Side-chain substitutions in a minibinder against the copper chaperone PCu(A)C

The starting design is a largely helical minibinder of 66 residues. It rests its second and third helices against the strands and loops of its target, the copper chaperone PCu(A)C from Alteromonadaceae. Every structure here is modeled, so read each effect on binding as a prediction rather than a measurement.

Target sequence: MNIKRYGKTLLLALSLQLMMPAQAAMDHGVMVHNASARATFAMATTAAVYLTIMNHGEHSLTLTGVQVDGSVASEAQIHTTIMDGDMMKMRQVTEGLEIASGDMIEFKPGGYHVMLMGLVNPLKSGNTFNLTLDFAGDISKTIEVTVGTQGKPSEHHHH

Starting binder sequence: MEIDLKEFLNSPEFKKYKKKLKEEINEGSKHIKENAKKNKLSKIEVIEMALTFAEQIKIKIKKEEQ

Co-folded model of the target and the binder:
């Protein structure tokens, strides 16, 4: 067995390995599913967005913020619904949301959501818009939000 | 003191503001009620729609204070 030829083959194979998964490296192992919002009434200036974030990467991720284009809304914030005594209230999440490697976080009614503020136009069923998720370490993920039929942000047959 | 309050509450500007705000609240409430019935929303979903709309009203009031 020729050790010198094994070394060259291993180095070349390692180089190809590093080049071939470029798309996966750009993905950072972050996957977002079921990004949706309810259609709004004509005078609405706020809306809630629901989604699921999955961390398939090898490192913990911290969601630190969200952004929306100014053609859609003036601002986007991460909110949560909490119980304060017998009342439900909304609170902005400013401390970030940690998602351990192999974990997920679900944004759903009664929990976390993205609050859009200062809507330029009401959200109409069938429309789409982009939302950018910001993670610690200058990692960003831009996703497409689908405005659902009235009443249910995640009502549908397929992803 | 009540006379001063009645004069303020009857001003054209305050009446117009109240009317617009009332219309906005009525339309938001109607939308929530219609959606809840049509789509058989859970209590939590209805409350969250109401809180989302309430945030719109809070923002409006906060801007008026500036």
């Amino acid at each position: 067995m020729n050790i010198k030829r094994y070394g060259k083959t291993l180095l070349l194979a390692l180089s190809l390995q590093l080049m071939m998964p470029a798309q996966a490296a750009m993905d950072h192992g972050v996957m977002v599913h079921n990004a949706s919002a309810r259609a709004t009434f004509a005078m609405a200036t706020t809306a809630a967005v629901y989604l699921t974030i999955m961390n398939h990467g090898e490192h913990s991720l911290t969601l630190t913020g969200v952004q929306v284009d100014g053609s859609v809304a003036s601002e986007a914030q991460i909110h949560t619904t909490i119980m304060d005594g017998d009342m439900m209230k909304m609170r902005q999440v400013t401390e970030g949301l940690e998602i351990a490697s192999g974990d997920m976080i679900e944004f759903k009614p009664g929990g976390y959501h993205v609050m859009l503020m200062g809507l330029v136009n009401p959200l109409k069923s069938g429309n789409t818009f982009n939302l950018t998720l910001d993670f610690a370490g200058d990692i960003s993920k831009t996703i497409e939000v689908t405005v659902g039929t009235q009443g249910k942000p995640s009502e549908h047959h397929h992803h | 003191m009540e006379i001063d309050l009645k004069e303020f509450l009857n001003s054209p500007e305050f009446k117009k503001y109240k009317k617009k705000l009332k219309e906005e609240i009525n339309e938001g409430s109607k939308h929530i009620k219609e959606n809840a019935k049509k789509n058989k929303l859970s209590k939590i979903e209805v409350i969250e729609m109401a809180l989302t709309f309430a945030e719109q009203i809070k923002i409006k009031i906060k801007k008026e204070e500036q």

Helix 3 of the binder supplies most of the interface, meeting target strand residues such as R38, Y50, M88, M90 and M117. Helix 2 lies along two target loops, one bearing F41 and M43 and the other Q150 and G151. Each step alters the baseline, meaning the best design so far, and is judged against it.

Step 1 makes the substitution E48Y, which is predicted to be severely damaging. From helix 3, the original glutamate hydrogen bonds to target Y50, T81, H113 and the backbone of G110. Tyrosine replaces its compact, charged carboxylate with a bulky ring that probably cannot satisfy this polar cluster, and the variant has no reliable placement on the target.

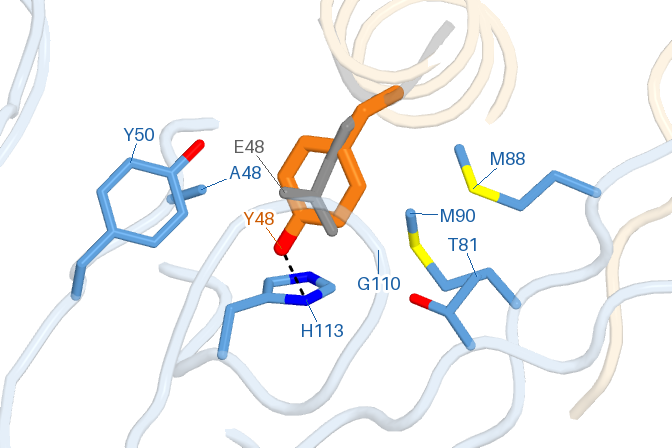
Binder E48Y near target Y50, T81 and H113, with the old side chain gray, the new one orange and target residues blue. Only one of the repeated predictions is pictured each time, with dashes for its possible hydrogen bonds; a bond that most other predictions lack is treated as absent in the text.

With E45Y, step 2 is expected to give a much weaker binder. Binder E45, also in helix 3, forms a salt bridge with target R38 and leans on P109. A neutral tyrosine cannot keep that charge pairing, which may be why no convincing bound arrangement emerges.

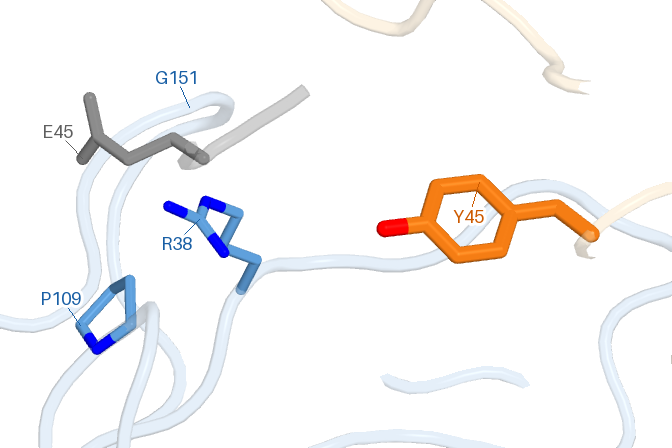
Binder E45Y, overlaid on the baseline pose, beside target R38, P109 and G151.

Step 3 combines G28E and Q56R, and the pair is predicted to be damaging. Binder Q56 in helix 3 hydrogen bonds to the backbone of target M43 and T45, whereas arginine engages only T45. In helix 2, G28 grazes target F41, and the glutamate finds no lasting partner. The binder shifts, gaining contacts at its N-terminus while its E48 loses packing against target Y50 and M90. Either substitution could be responsible.

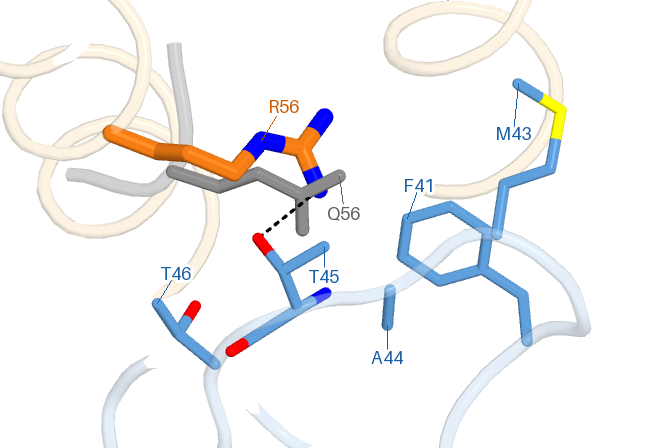
Binder Q56R alongside target M43, A44, T45 and T46.

In step 4, H31N and Q56Y together are expected to make a far weaker binder. Binder H31 in helix 2 normally lies against target T40 and F41. Asparagine offers less surface there, and tyrosine at position 56 may be too large to reproduce the glutamine's bonds to the target backbone. Both ideas are inferences, since the variant cannot be placed with confidence.

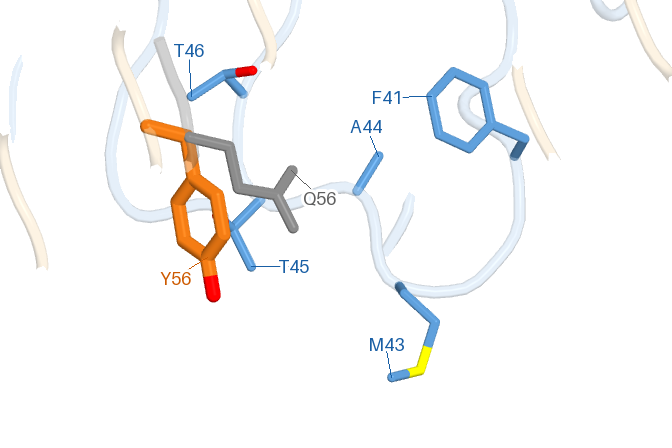
Binder Q56Y with target F41, M43 and T45 nearby.

Step 5 introduces G28L and N39L, a combination predicted to be damaging. Both helix 2 leucines find partners, L28 on target F41 and L39 on target Q150. However, the hydrogen bond from binder N39 to the Q150 backbone disappears, as does the one from binder E48 to target H113. The added nonpolar contact apparently fails to repay what is lost.

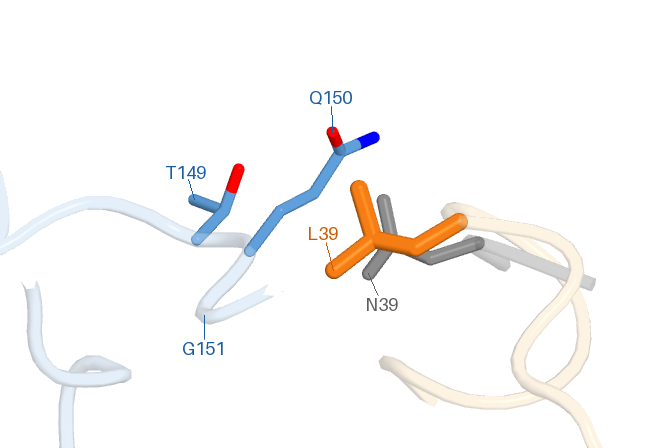
Binder N39L next to target T149, Q150 and G151.

L41R and E45D, in step 6, are predicted to be highly damaging. Binder L41 sits in the loop between helices 2 and 3, against target G151. Aspartate keeps the charge at position 45 but is one carbon shorter, so it may struggle to reach target R38. The complex is too uncertain to check this, and the new arginine could equally be at fault.

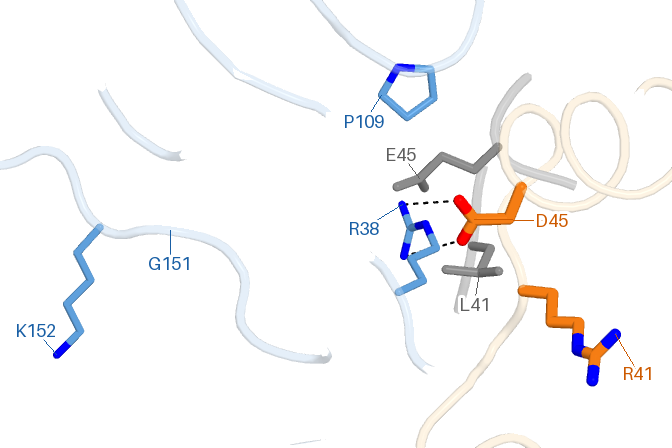
Binder E45D and L41R near target R38, P109, G151 and K152.

Step 7 tests I59L, which is predicted to be tolerated, with no clear gain or loss. Either isomer packs against target M117 from helix 3, consistent with their equal size and nonpolar character. Binder N35 and N39 lose contacts with target Q150 at little apparent cost. The substitution is not carried forward.

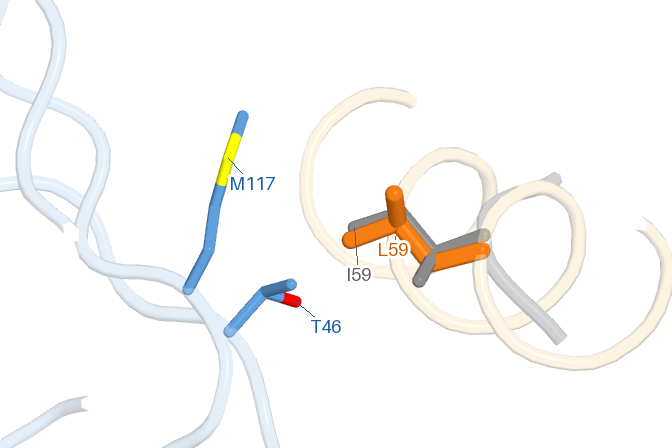
Binder I59L beside target T46 and M117.

Step 8 pairs E27D with L41V, and the result is expected to be a much weaker binder. In the baseline, E27 of helix 2 rests on target F41 and M43, while binder L41 meets target G151. Both replacements preserve the chemical class but shorten the side chain. Lost reach is plausible, though there is no dependable bound model and the two effects cannot be separated.

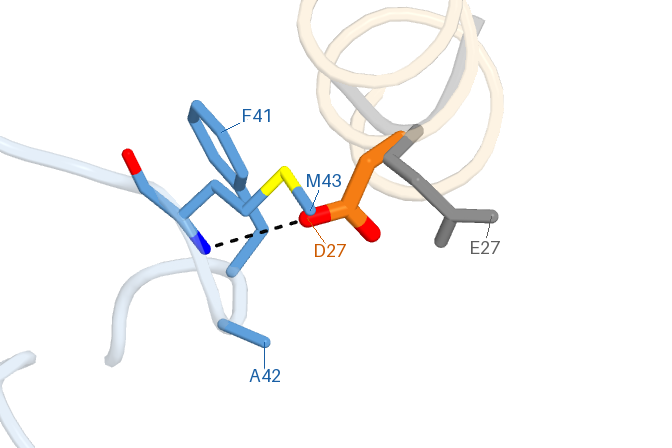
Binder E27D by target F41, A42 and M43.

E45W, in step 9, is predicted to be strongly damaging. Tryptophan offers a broad surface but no negative charge for target R38, and the binding geometry is left unresolved. Taken with the tyrosine and aspartate variants, this suggests that binder position 45 needs both the charge and the length of glutamate.

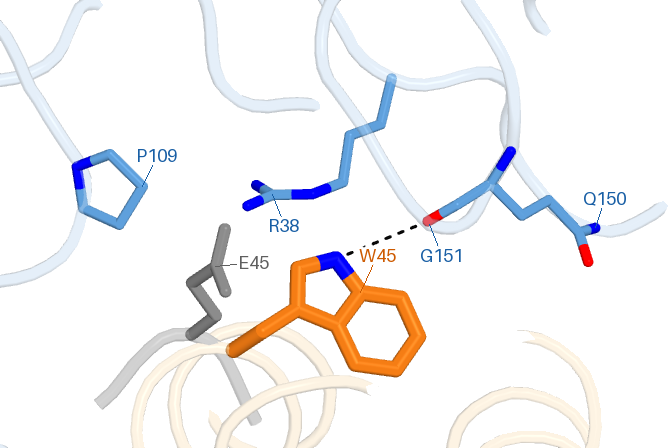
Binder E45W among target R38, P109, Q150 and G151.

For I47V in step 10, binding is expected to stay about the same. The smaller valine still reaches target M88 from helix 3, so isoleucine's extra carbon seems dispensable. Binder N39 loses its bond to the backbone of target Q150. With no advantage to the change, the baseline keeps isoleucine.

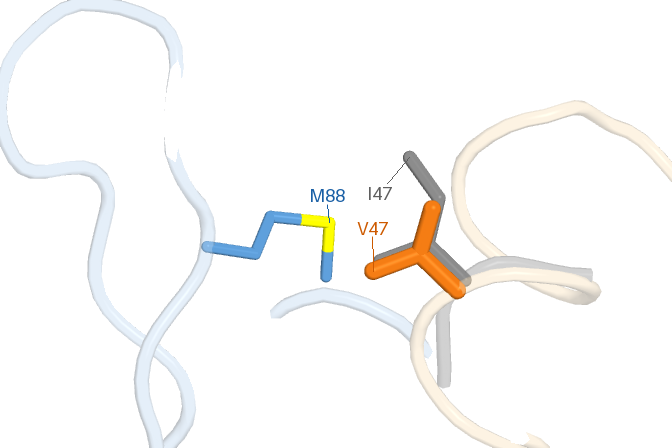
Binder I47V next to target M88.

Step 11 makes E48R, and this variant is expected to be a far weaker binder. Glutamate can accept hydrogen bonds from target Y50, T81 and H113, whereas arginine is a longer, positively charged donor. It probably mismatches the site in both shape and chemistry, and no trustworthy complex results.

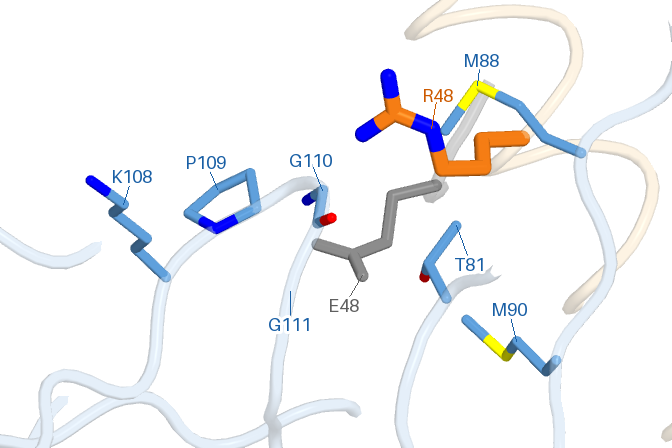
Binder E48R, overlaid on the baseline pose, near target T81, M90, P109 and G110.

Combining E48Y with L51Y in step 12 is predicted to be very damaging. Binder L51 in helix 3 nestles against target M88, K89 and M90, but where the tyrosines would sit remains uncertain. Because E48Y already fares so poorly alone, this step says little about position 51.

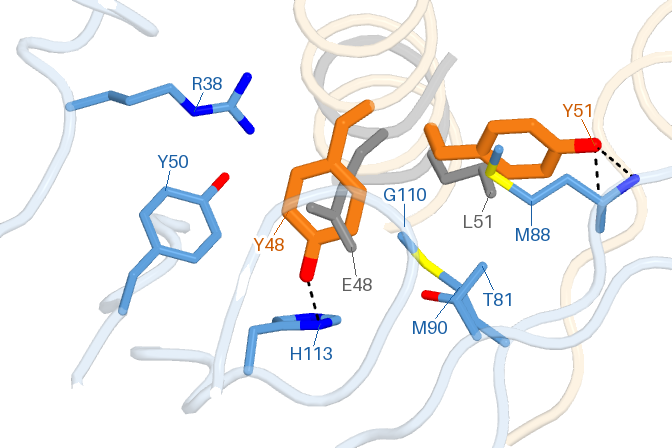
Binder E48Y and L51Y with target Y50, T81, M88, M90 and H113.

Step 13 brings H31F and N35Y into helix 2, and together they are predicted to be advantageous. Phenylalanine keeps the histidine's contacts with target T40 and F41 and adds A39. The old asparagine touches target Q150 and bonds to the G151 backbone; tyrosine instead lies against target R38 and T149 and hydrogen bonds to the backbone of G148 and T149. The larger rings seem to cover this surface more fully, though neither can be credited alone. Both enter the baseline.

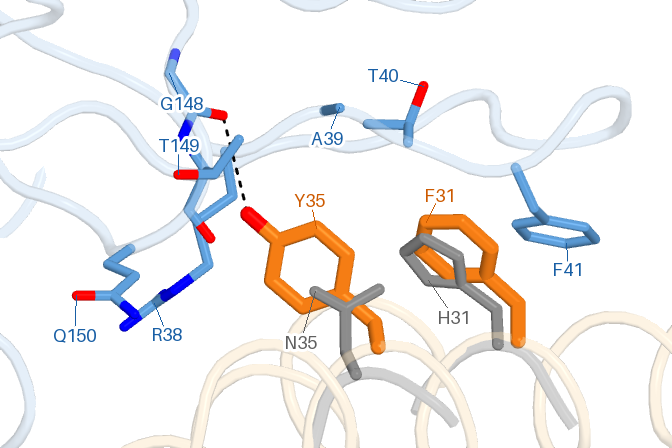
Binder H31F and N35Y near target R38, A39, F41, G148 and T149.

Step 14 applies M49K and F53A to this new baseline, and a much weaker binder is expected. In helix 3, M49 lies against target R38 and F53 against target F41. Lysine would bring a positive charge close to the arginine, while alanine removes an aromatic contact. Either might explain why the variant finds no well-defined position.

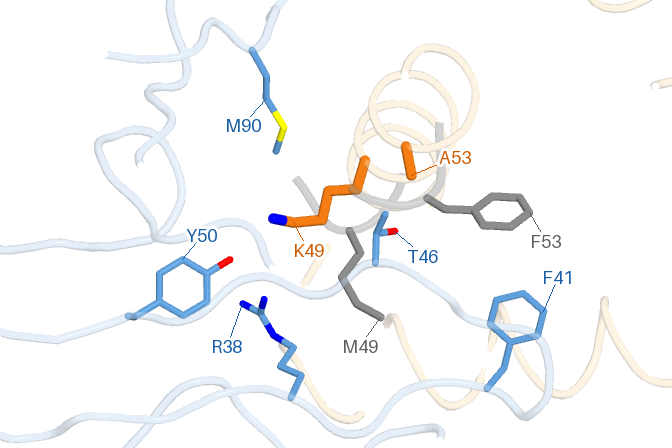
Binder M49K and F53A, overlaid on the baseline pose, near target R38 and F41.

Step 15 returns to I59L, which is now predicted to be highly advantageous. Leucine only brushes target M117, where isoleucine packs against it, so the local contact does not explain the gain. Elsewhere, binder M1 settles onto M117 and hydrogen bonds through its backbone to target Q92. Leucine may leave room for the N-terminus, but its neutral showing in step 7 suggests that any benefit depends on the surrounding sequence. This time it is carried forward.

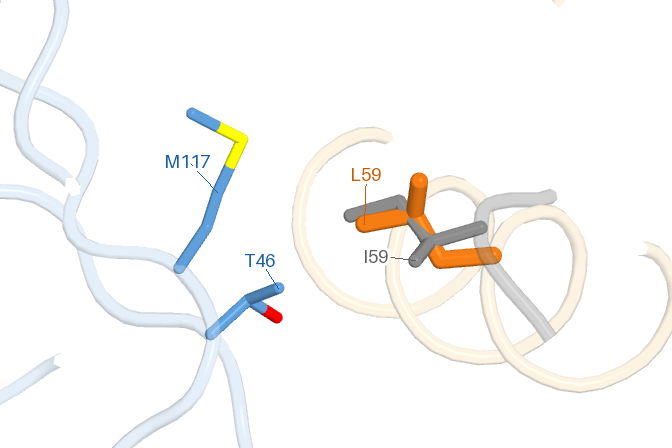
Binder I59L with target T46 and M117.

E24Y, in step 16, is predicted to be severely damaging. Both glutamate and tyrosine contact target M43 from helix 2. Farther away, binder M1 loses a hydrogen bond to target Q92, and binder E2 and E48 lose packing against target K89 and H113, respectively. The ring may disturb the overall seating, but these changes do not fully explain so large a penalty. Glutamate stays.

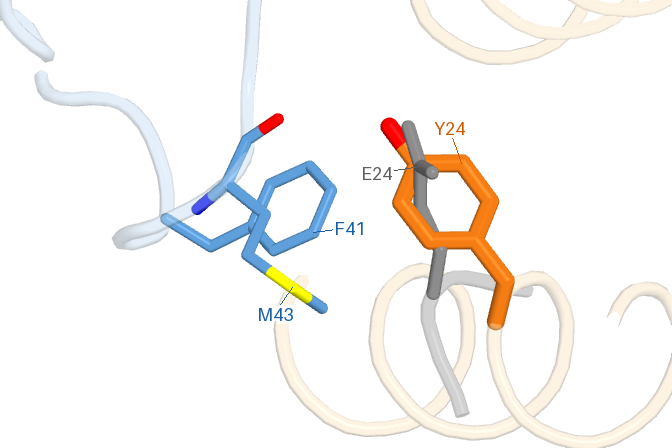
Binder E24Y beside target F41 and M43.

With E55V, step 17 is expected to yield a stronger binder. In the baseline, this helix 3 glutamate makes only glancing contact with target H79, M90 and M115. Valine is similarly light in touch, near target T46, M90, M115 and M117, and binder M1 gains contact with target H79. The likely benefit is the removal of a charge from a methionine-rich patch. Valine joins the baseline.

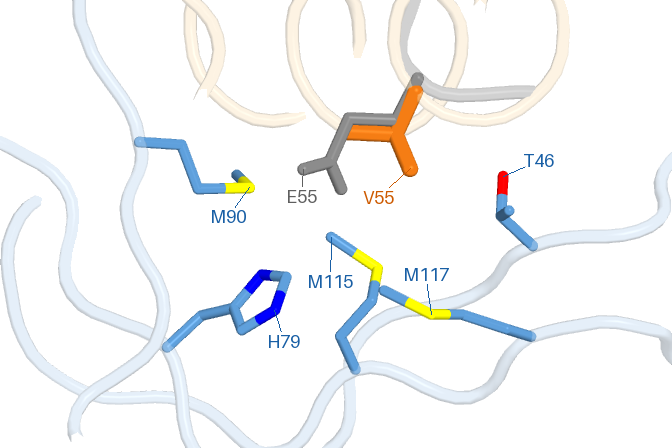
Binder E55V among target T46, H79, M90, M115 and M117.

The best design overall carries H31F, N35Y, E55V and I59L, and is expected to be a much stronger binder than the start. Its sequence is: MEIDLKEFLNSPEFKKYKKKLKEEINEGSKFIKEYAKKNKLSKIEVIEMALTFAVQIKLKIKKEEQ

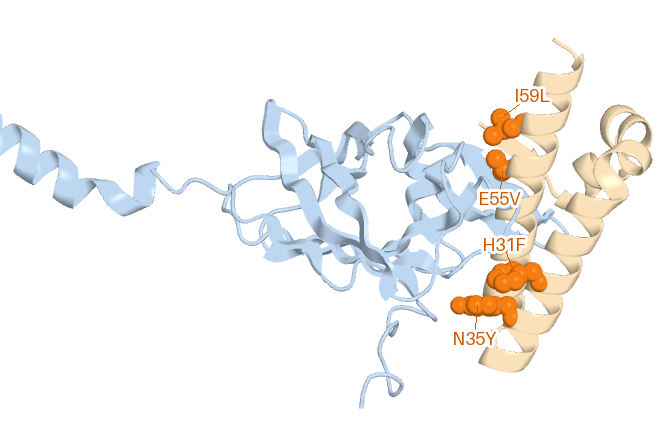
The final complex, with the target pale blue, the binder pale orange and the side chains that differ from the start as orange spheres.

The predictions favor a binder anchored by two glutamates in helix 3, with E45 paired to target R38 and E48 bonded to target Y50, T81 and the G110 backbone. Around them, they favor nonpolar side chains facing the target's methionines: isoleucine or valine at binder position 47, leucine at 51, valine at 55 and, alongside F31 and Y35, leucine at 59. That aromatic pair suits the target surface from R38 to F41. The confidently modeled final complex also has binder M1, I3 and L5 bonding backbone to backbone with target Q92, M90 and M88, so room for the N-terminus appears useful.

The predictions disfavor aromatic replacements at binder positions 24, 45 and 48, and charge reversal at 48. More tentatively, because the evidence comes from paired substitutions, they favor keeping binder Q56 for its bonds to the target backbone, keeping M49 and F53 for their packing, and avoiding shorter side chains at positions 27, 41 and 45.